Student: The target is the zinc resistance-associated protein from Spiribacter sp.

Target sequence: MMLKFRRSSLARAIALSAIVLLGWAGAAGAQEGADDLQATQQALQSLQQSLSSIREQTMAANPELKQREASLQDAMMSRMRDEGVLPRKRIRQLQDMAQEMRSGEVPAEEQAAMMQEYQALRQELLDARRVAMQDEGIQSAQIKLQEDMVSAMTEQNADVPEMIERFEAMREKLSTMSRSRGNTGMGAE

Starting minibinder: MSLEELIEKAKIYISFFKGGPFSRPEASEELFDLLYKAYMEYVKEGKNTEEIQELLFALAKPD

The two are predicted to dock like this:
């Protein structure tokens, strides 16, 4: 009904952050400064794994959501091809280049040029994706799918909104810890 | 920021945010661009690039 879509404004705010982890209260028992950082990272990882599992279960239980996700991906790929980029081919090229660079067989005088080519191919892929994401139909479908996915996940596990809120709080805490360490160690300027 | 701070920030992002529900493609792009610049300086100076290189590959993977 129409009222359900209006009430999904709350789910839309959650969907912009999208999907979080579960159940770390016991994992955060060690408390010293360095241990607090490690405990926060560990809790975030556990949360992310749990929400990923809930998302997978939700898609398995809701084949229409899985189909909409596949259709959205197909639409994205088609729009990228309209920009002259074959996404699967570019991804394979980047993977092959990375493997070659890892091999240790690239001469030292060629390392910079090869990484420069890697970045150029990567940028081409990102630019095509950015153009595809400007399509209003794709944008609307992505927002709607996010909202419906979070709603379905919440029906499967009522704790999902709280878990998203906790993830955001811990993410902010971790970001602040990293920024504070950076400020005390900053010297280049 | 220092390179050490940048490397740590990239490791945190890759470990805990990339590919997950709070992935932010813009953050991945920004981290990549900064590390790419450091990579090029290290190659120019003849320094070991393995750590920076692996971070660049991880950041470039699709979410």
């Amino acid at each position: 009904m129409m009222l359900k879509f209006r009430r999904s404004s709350l789910a839309r705010a959650i969907a912009l952050s999208a999907i979080v982890l579960l159940g770390w209260a016991g994992a955060a028992g060690a408390q010293e400064g360095a241990d607090d950082l490690q405990a926060t990272q560990q809790a975030l990882q556990s949360l992310q794994q749990s929400l990923s599992s809930i998302r997978e279960q939700t898609m398995a239980a809701n084949p229409e959501l899985k189909q909409r996700e596949a259709s959205l991906q197909d639409a994205m790929m088609s729009r990228m091809r309209d920009e002259g980029v074959l996404p699967r081919k570019r991804i394979r090229q980047l993977q092959d280049m990375a493997q070659e660079m890892r091999s240790g067989e690239v001469p030292a005088e060629e390392q910079a040029a090869m990484m420069q080519e890697y970045q150029a191919l990567r940028q081409e892929l990102l630019d095509a994706r950015r153009v595809a994401m400007q399509d209003e139909g794709i944008q609307s479908a992505q927002i709607k799918l996010q909202e419906d996915m979070v709603s379905a996940m919440t029906e499967q596990n009522a704790d999902v909104p709280e878990m998203i809120e906790r993830f955001e709080a811990m993410r902010e805490k971790l970001s602040t810890m990293s920024r504070s360490r950076g400020n005390t160690g900053m010297g280049a300027e | 920021m220092s390179l050490e701070e940048l490397i740590e920030k990239a490791k945190i992002y890759i470990s805990f945010f990339k590919g997950g529900p709070f992935s932010r493609p813009e953050a991945s792009e920004e981290l990549f661009d900064l590390l790419y610049k450091a990579y090029m300086e290290y190659v120019k100076e003849g320094k070991n690039t393995e750590e920076i290189q692996e971070l660049l590959f991880a950041l470039a993977k699709p979410d």

Tutor: All the complexes here are computer models, so each binding outcome is a prediction rather than a measurement.

Student: Suppose F32Q/F57H were introduced into the binder. What would happen to its binding?

Tutor: It would probably weaken greatly. In the parent, F32 on helix 2 lies against the target's Y118, Q119 and R122, while F57 on helix 3 nestles among its A98, M101, R102, M115 and Y118. The mutant finds no reliable binding position. Polar replacements likely cost hydrophobic burial, though either could be responsible.

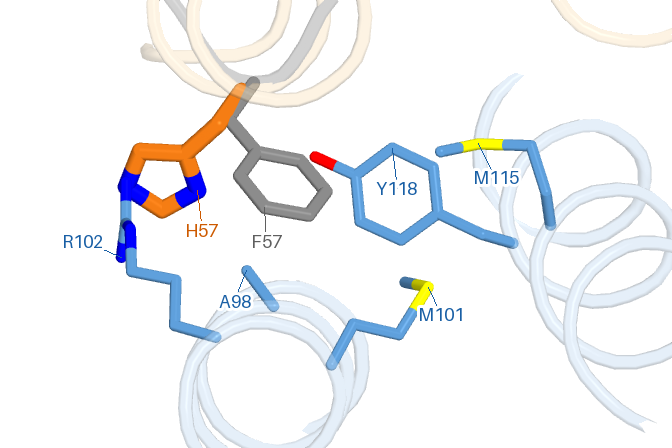
F57H, overlaid on the parent's pose near A98, M101, R102, M115 and Y118, with the old side chain gray, the new one orange and target residues blue. The close-ups each come from a single predicted structure, whose polar contacts are dashed; the text goes by what most predictions agree on, which may be fewer bonds.

Student: Tell me whether F16Y/F22Y affects how the binder binds the target.

Tutor: Its predicted strength hardly changes, so we keep the parent. On helix 1, Y16 retains the target's Q45, leaves Q41 and makes a backbone hydrogen bond with Q48. In the following loop, Y22 retains the target's F167 and trades S17 and E168 for L51. Keeping both rings may explain the tolerance, even though the binder's D33 loses its salt bridge to the target's R122.

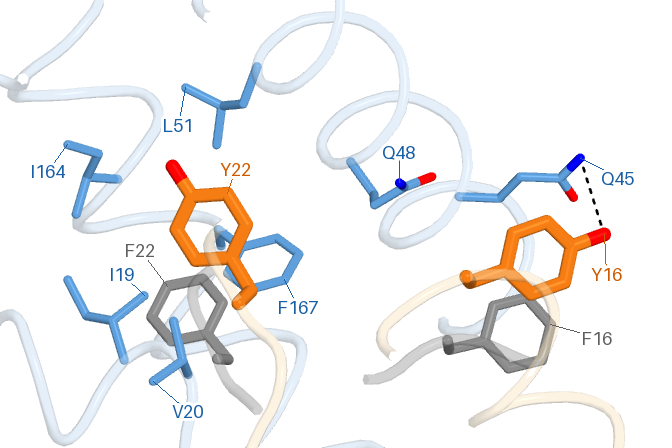
F16Y/F22Y with target residues including Q45, Q48, L51 and F167.

Student: If Y36E/F57N were made, would you call the result a stronger or weaker binder?

Tutor: Much weaker, by prediction. Y36 on helix 2 normally covers the target's M115, Q116 and Q119. A charged glutamate there and a small, polar asparagine at 57 remove rings that both touch M115, plausibly explaining why no convincing complex forms.

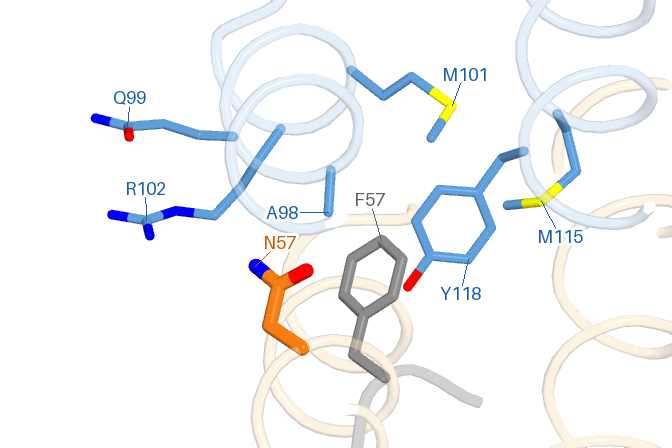
F57N beside the target's A98, M101, R102, M115 and Y118.

Student: Does E54K/F57Q leave binding unchanged?

Tutor: No, predicted binding drops steeply, with no dependable placement on the target. E54 on helix 3 forms a salt bridge with the target's R102, which lysine would be expected to repel. But every polar replacement of F57 so far accompanies a similar drop, so we can't single out the charge reversal.

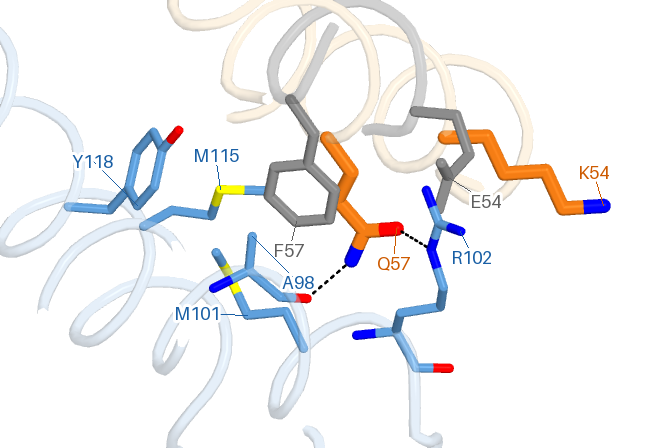
E54K/F57Q near the target's M101, R102 and M115.

Student: Does F22W/Y36K reduce the binder's affinity for the target?

Tutor: Yes, modelled affinity decreases. W22 leaves the target's S17 and F167, touching E168 and R171 instead. K36 hydrogen-bonds to the target's Q116 and Q119 but gives up M115. The binder shifts, and its F17 also leaves F167. The new polar contacts apparently don't repay the lost hydrophobic ones.

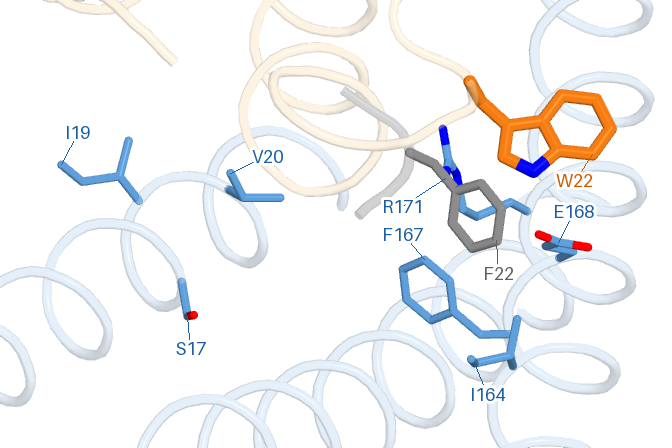
F22W with the target's S17, F167, E168 and R171.

Student: Should I12M/S15K go into the affinity-maturation round?

Tutor: Yes; it is predicted to boost binding and becomes the parent. Both sit on helix 1. I12 only grazes the target's Q41, whereas M12 reaches L174 and S178. Position 15 stays peripheral, brushing the target's Q45 instead of Q48. Methionine's longer nonpolar reach is a plausible cause, but neither mutation is tested alone.

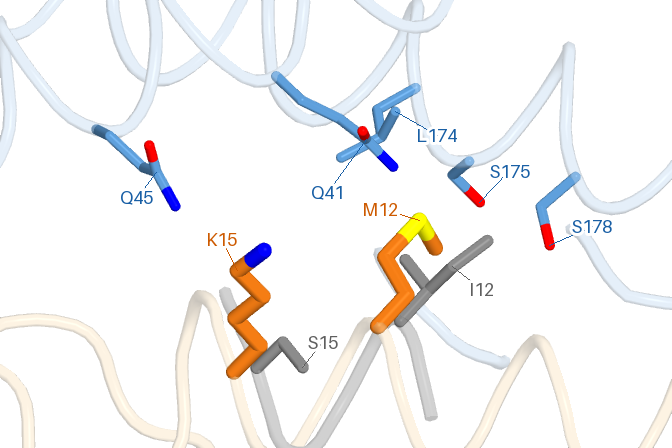
I12M/S15K near the target's Q41, Q45, L174 and S178.

Student: Suppose we introduce F17L/E30D. What happens to binding?

Tutor: Probably little change, and the parent stays. F17 on helix 1 rests against the target's F167 and R171, while L17 only skims Q48 and F167. Shortening E30 on helix 2 removes a faint contact with the target's L22. The binder moves and its M12 leaves L174, so the contacts don't explain the steady result.

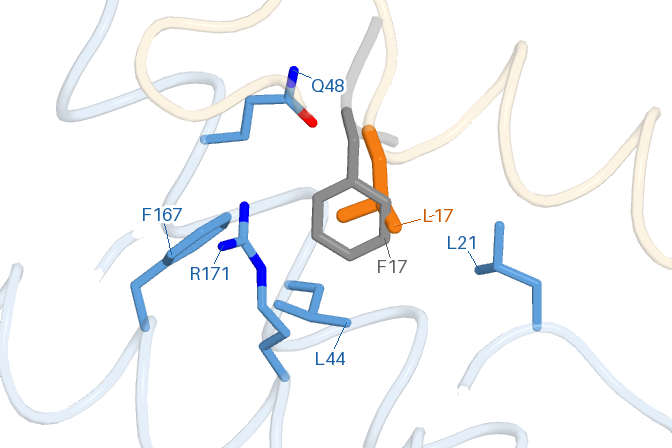
F17L with the target's Q48, F167 and R171.

Student: Tell me whether F17V/S28M affects binding.

Tutor: It seems to: predicted binding weakens. V17 loses the target's F167 and scarcely reaches R171. M28 on helix 2, like the serine, only brushes the target's R122. The binder shifts, breaking its D33 salt bridge. Valine may be too short where leucine suffices, though S28M could contribute.

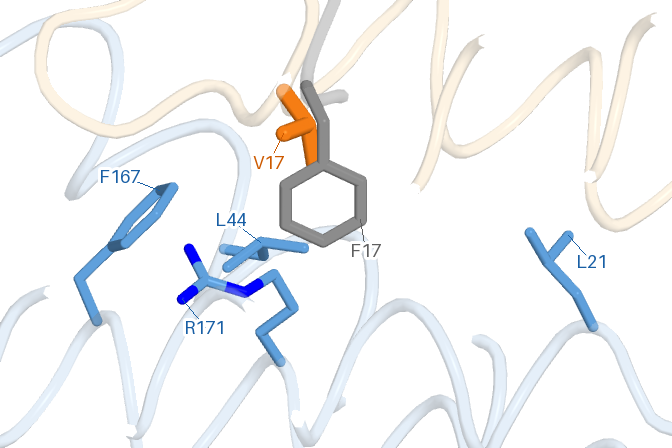
F17V beside the target's F167 and R171.

Student: Would F16L/L56M make a stronger or weaker binder?

Tutor: Stronger, in the prediction, so it is the new parent. L16 keeps the ring's contacts with the target's Q41, L44 and Q45 but drops L174. M56 on helix 3 meets the target's M115, just as leucine does. The binder resettles, bringing its M12 against Q41. Both replacements remain nonpolar and may fit more comfortably, but the contacts reveal no clear cause.

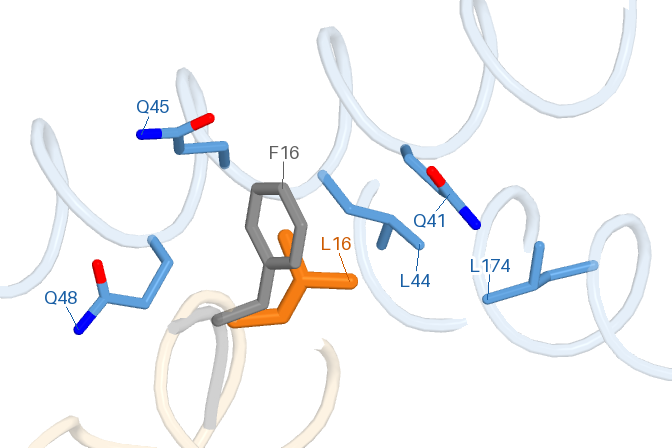
F16L among the target's Q41, L44, Q45 and L174.

Student: Does K9L/A58T leave binding unchanged?

Tutor: No, computed binding goes up, and we carry both forward. K9 on helix 1 lies against the target's W24 and hydrogen-bonds to its backbone. L9 instead meets the target's I19 and L22, a natural hydrophobic match. Position 58 on helix 3 has no lasting target contact before or after. The binder also shifts, setting its Q53 against the target's M101, so the gain needn't come from leucine alone.

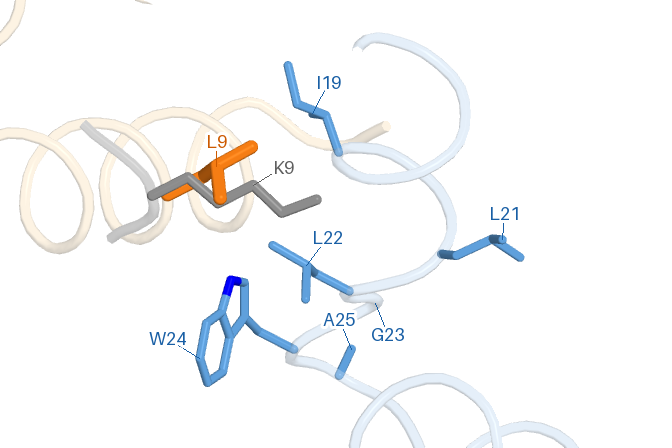
K9L with the target's I19, L22 and W24.

Student: Does L9K/F22L reduce affinity?

Tutor: No, predicted affinity holds steady, and the parent stands. K9 abandons the target's I19 and L22 for a faint touch on G187. The binder's L22 keeps the target's F167, loses L51 and I164, and gains F5 and a backbone hydrogen bond with R171. As the binder moves, its F17 and P21 pick up the target's L44 and L51, respectively, perhaps compensating. So leucine at 9 doesn't look indispensable.

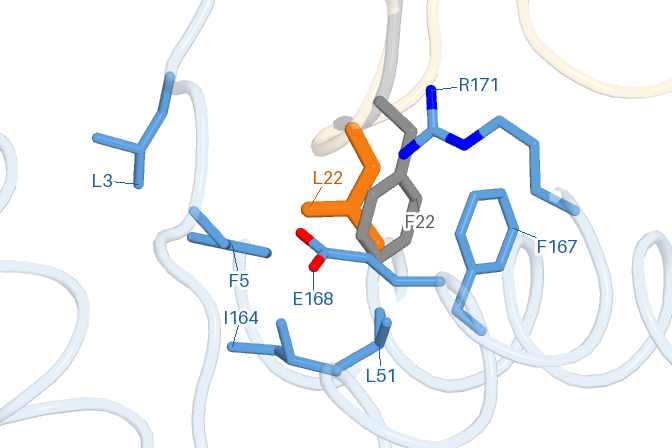
F22L with the target's F5, L51, I164, F167 and R171.

Student: Should F22L/F57I go into affinity maturation?

Tutor: No; it is predicted to undermine binding severely. The binder's L22 now holds only the target's F167. I57 retains the target's A98, M101 and R102 but misses M115 and Y118. The binder shifts, and its E54 no longer nestles against R102. Isoleucine is hydrophobic, but probably can't span the pocket as the ring does, and the loop loses contact too.

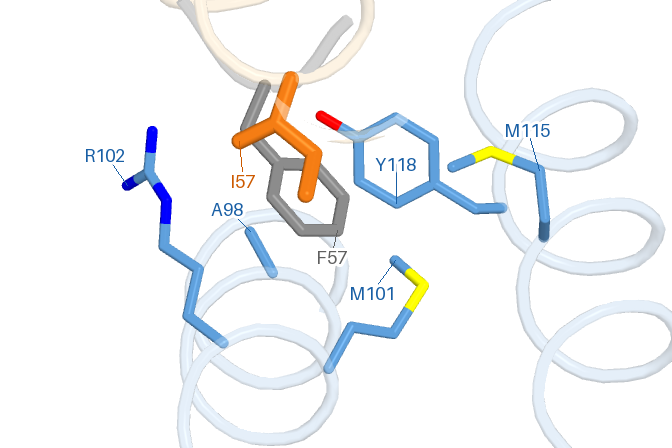
F57I among the target's A98, M101, R102, M115 and Y118.

Student: Suppose F57L/A60N were introduced. What would happen?

Tutor: Binding would probably weaken. L57 keeps the ring's target partners except M115. A60 on helix 3 touches the target's Y118, while N60 contacts and hydrogen-bonds to both Y118 and R122. Those bonds may not offset a less well filled pocket, especially as burying an amide means stripping away its water.

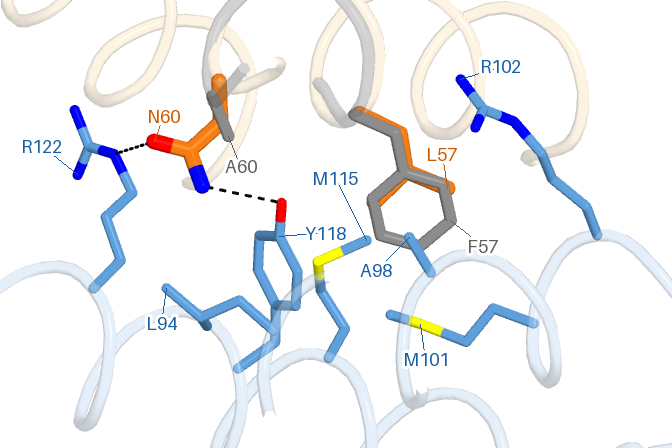
F57L/A60N near the target's M115, Y118 and R122.

Student: Tell me whether F22L/F57L affects binding.

Tutor: It seems to: modelled binding weakens sharply. The binder's L22 again keeps only the target's F167, yet L57 touches everything F57 does. The binder shifts, its E29 losing a salt bridge to the target's R130 and its M40 leaving A112. Shrinking both rings may loosen the overall fit; touching the same residues need not mean fitting them equally well.

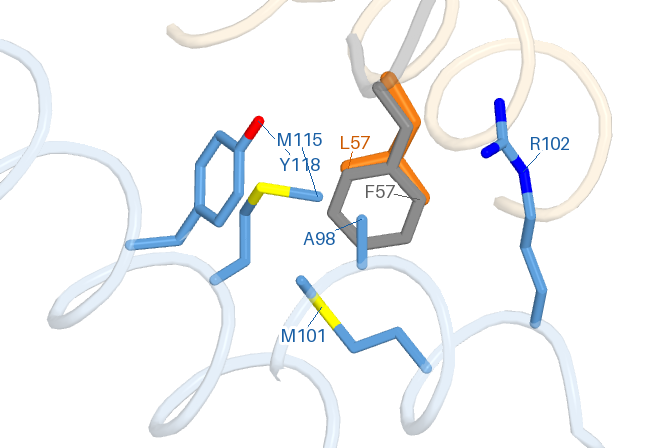
F57L with the target's A98, M101, R102, M115 and Y118.

Student: If Q53M/F57L were made, would the binder be stronger or weaker?

Tutor: Neither; it is predicted to be comparable, so the parent remains. L57 gives up the target's M115, but M53, one helical turn away, extends glutamine's contact with M101 to include R102 and M115. Methionine may fill the space leucine leaves, which would explain why this pairing fares better than the others containing F57L.

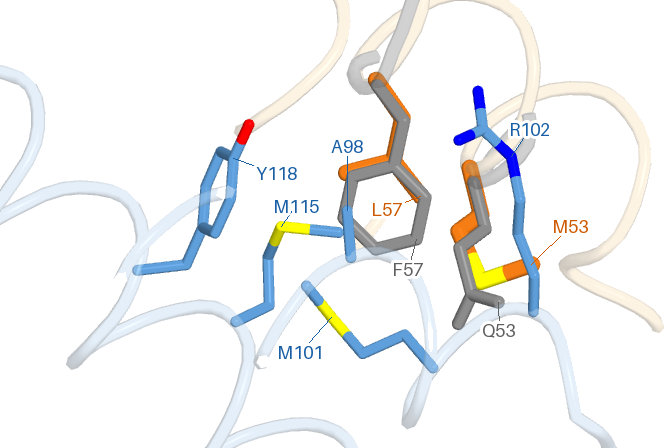
Q53M/F57L beside the target's M101, R102 and M115.

Student: Which design is best overall?

Tutor: The parent carrying K9L/I12M/S15K/F16L/L56M/A58T, which is predicted to bind far better than the starting design.

Its sequence is: MSLEELIELAKMYIKLFKGGPFSRPEASEELFDLLYKAYMEYVKEGKNTEEIQELMFTLAKPD

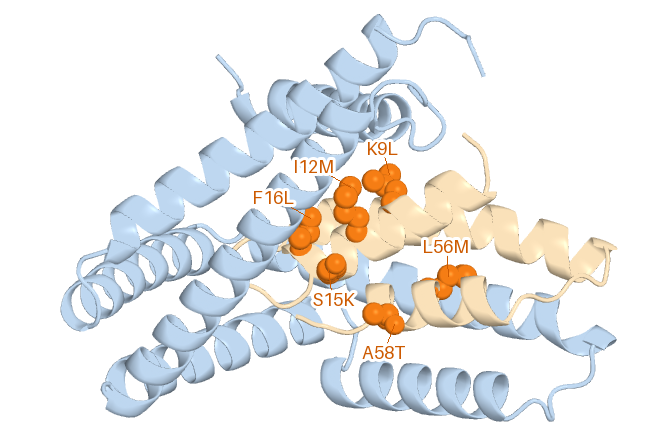
The final complex, with the target pale blue, the binder pale orange and side chains that differ from the start as orange spheres.

Student: What does this target want from a binder?

Tutor: The predictions favor hydrophobic coverage around the target's M101, M115 and Y118. Phenylalanine at binder position 57 looks central, supported by F32, Y36, Y39, M40 and M56. Leucine at 57 holds up only alongside M53. Acidic E29, D33 and E54 complement the target's R130, R122 and R102, though none is shown to be essential.

Near the target's F167, the models favor phenylalanine or tyrosine at binder position 22, and phenylalanine or leucine at 17. Each predicted gain includes a new aliphatic side chain on helix 1, namely L9, M12 or L16, although always with a partner mutation.

They disfavor mutants that put polar side chains at 32, 36 or 57, valine at 17 or tryptophan at 22, or that shrink 22 and 57 together. Extra hydrogen bonds don't appear to make up for lost hydrophobic fit.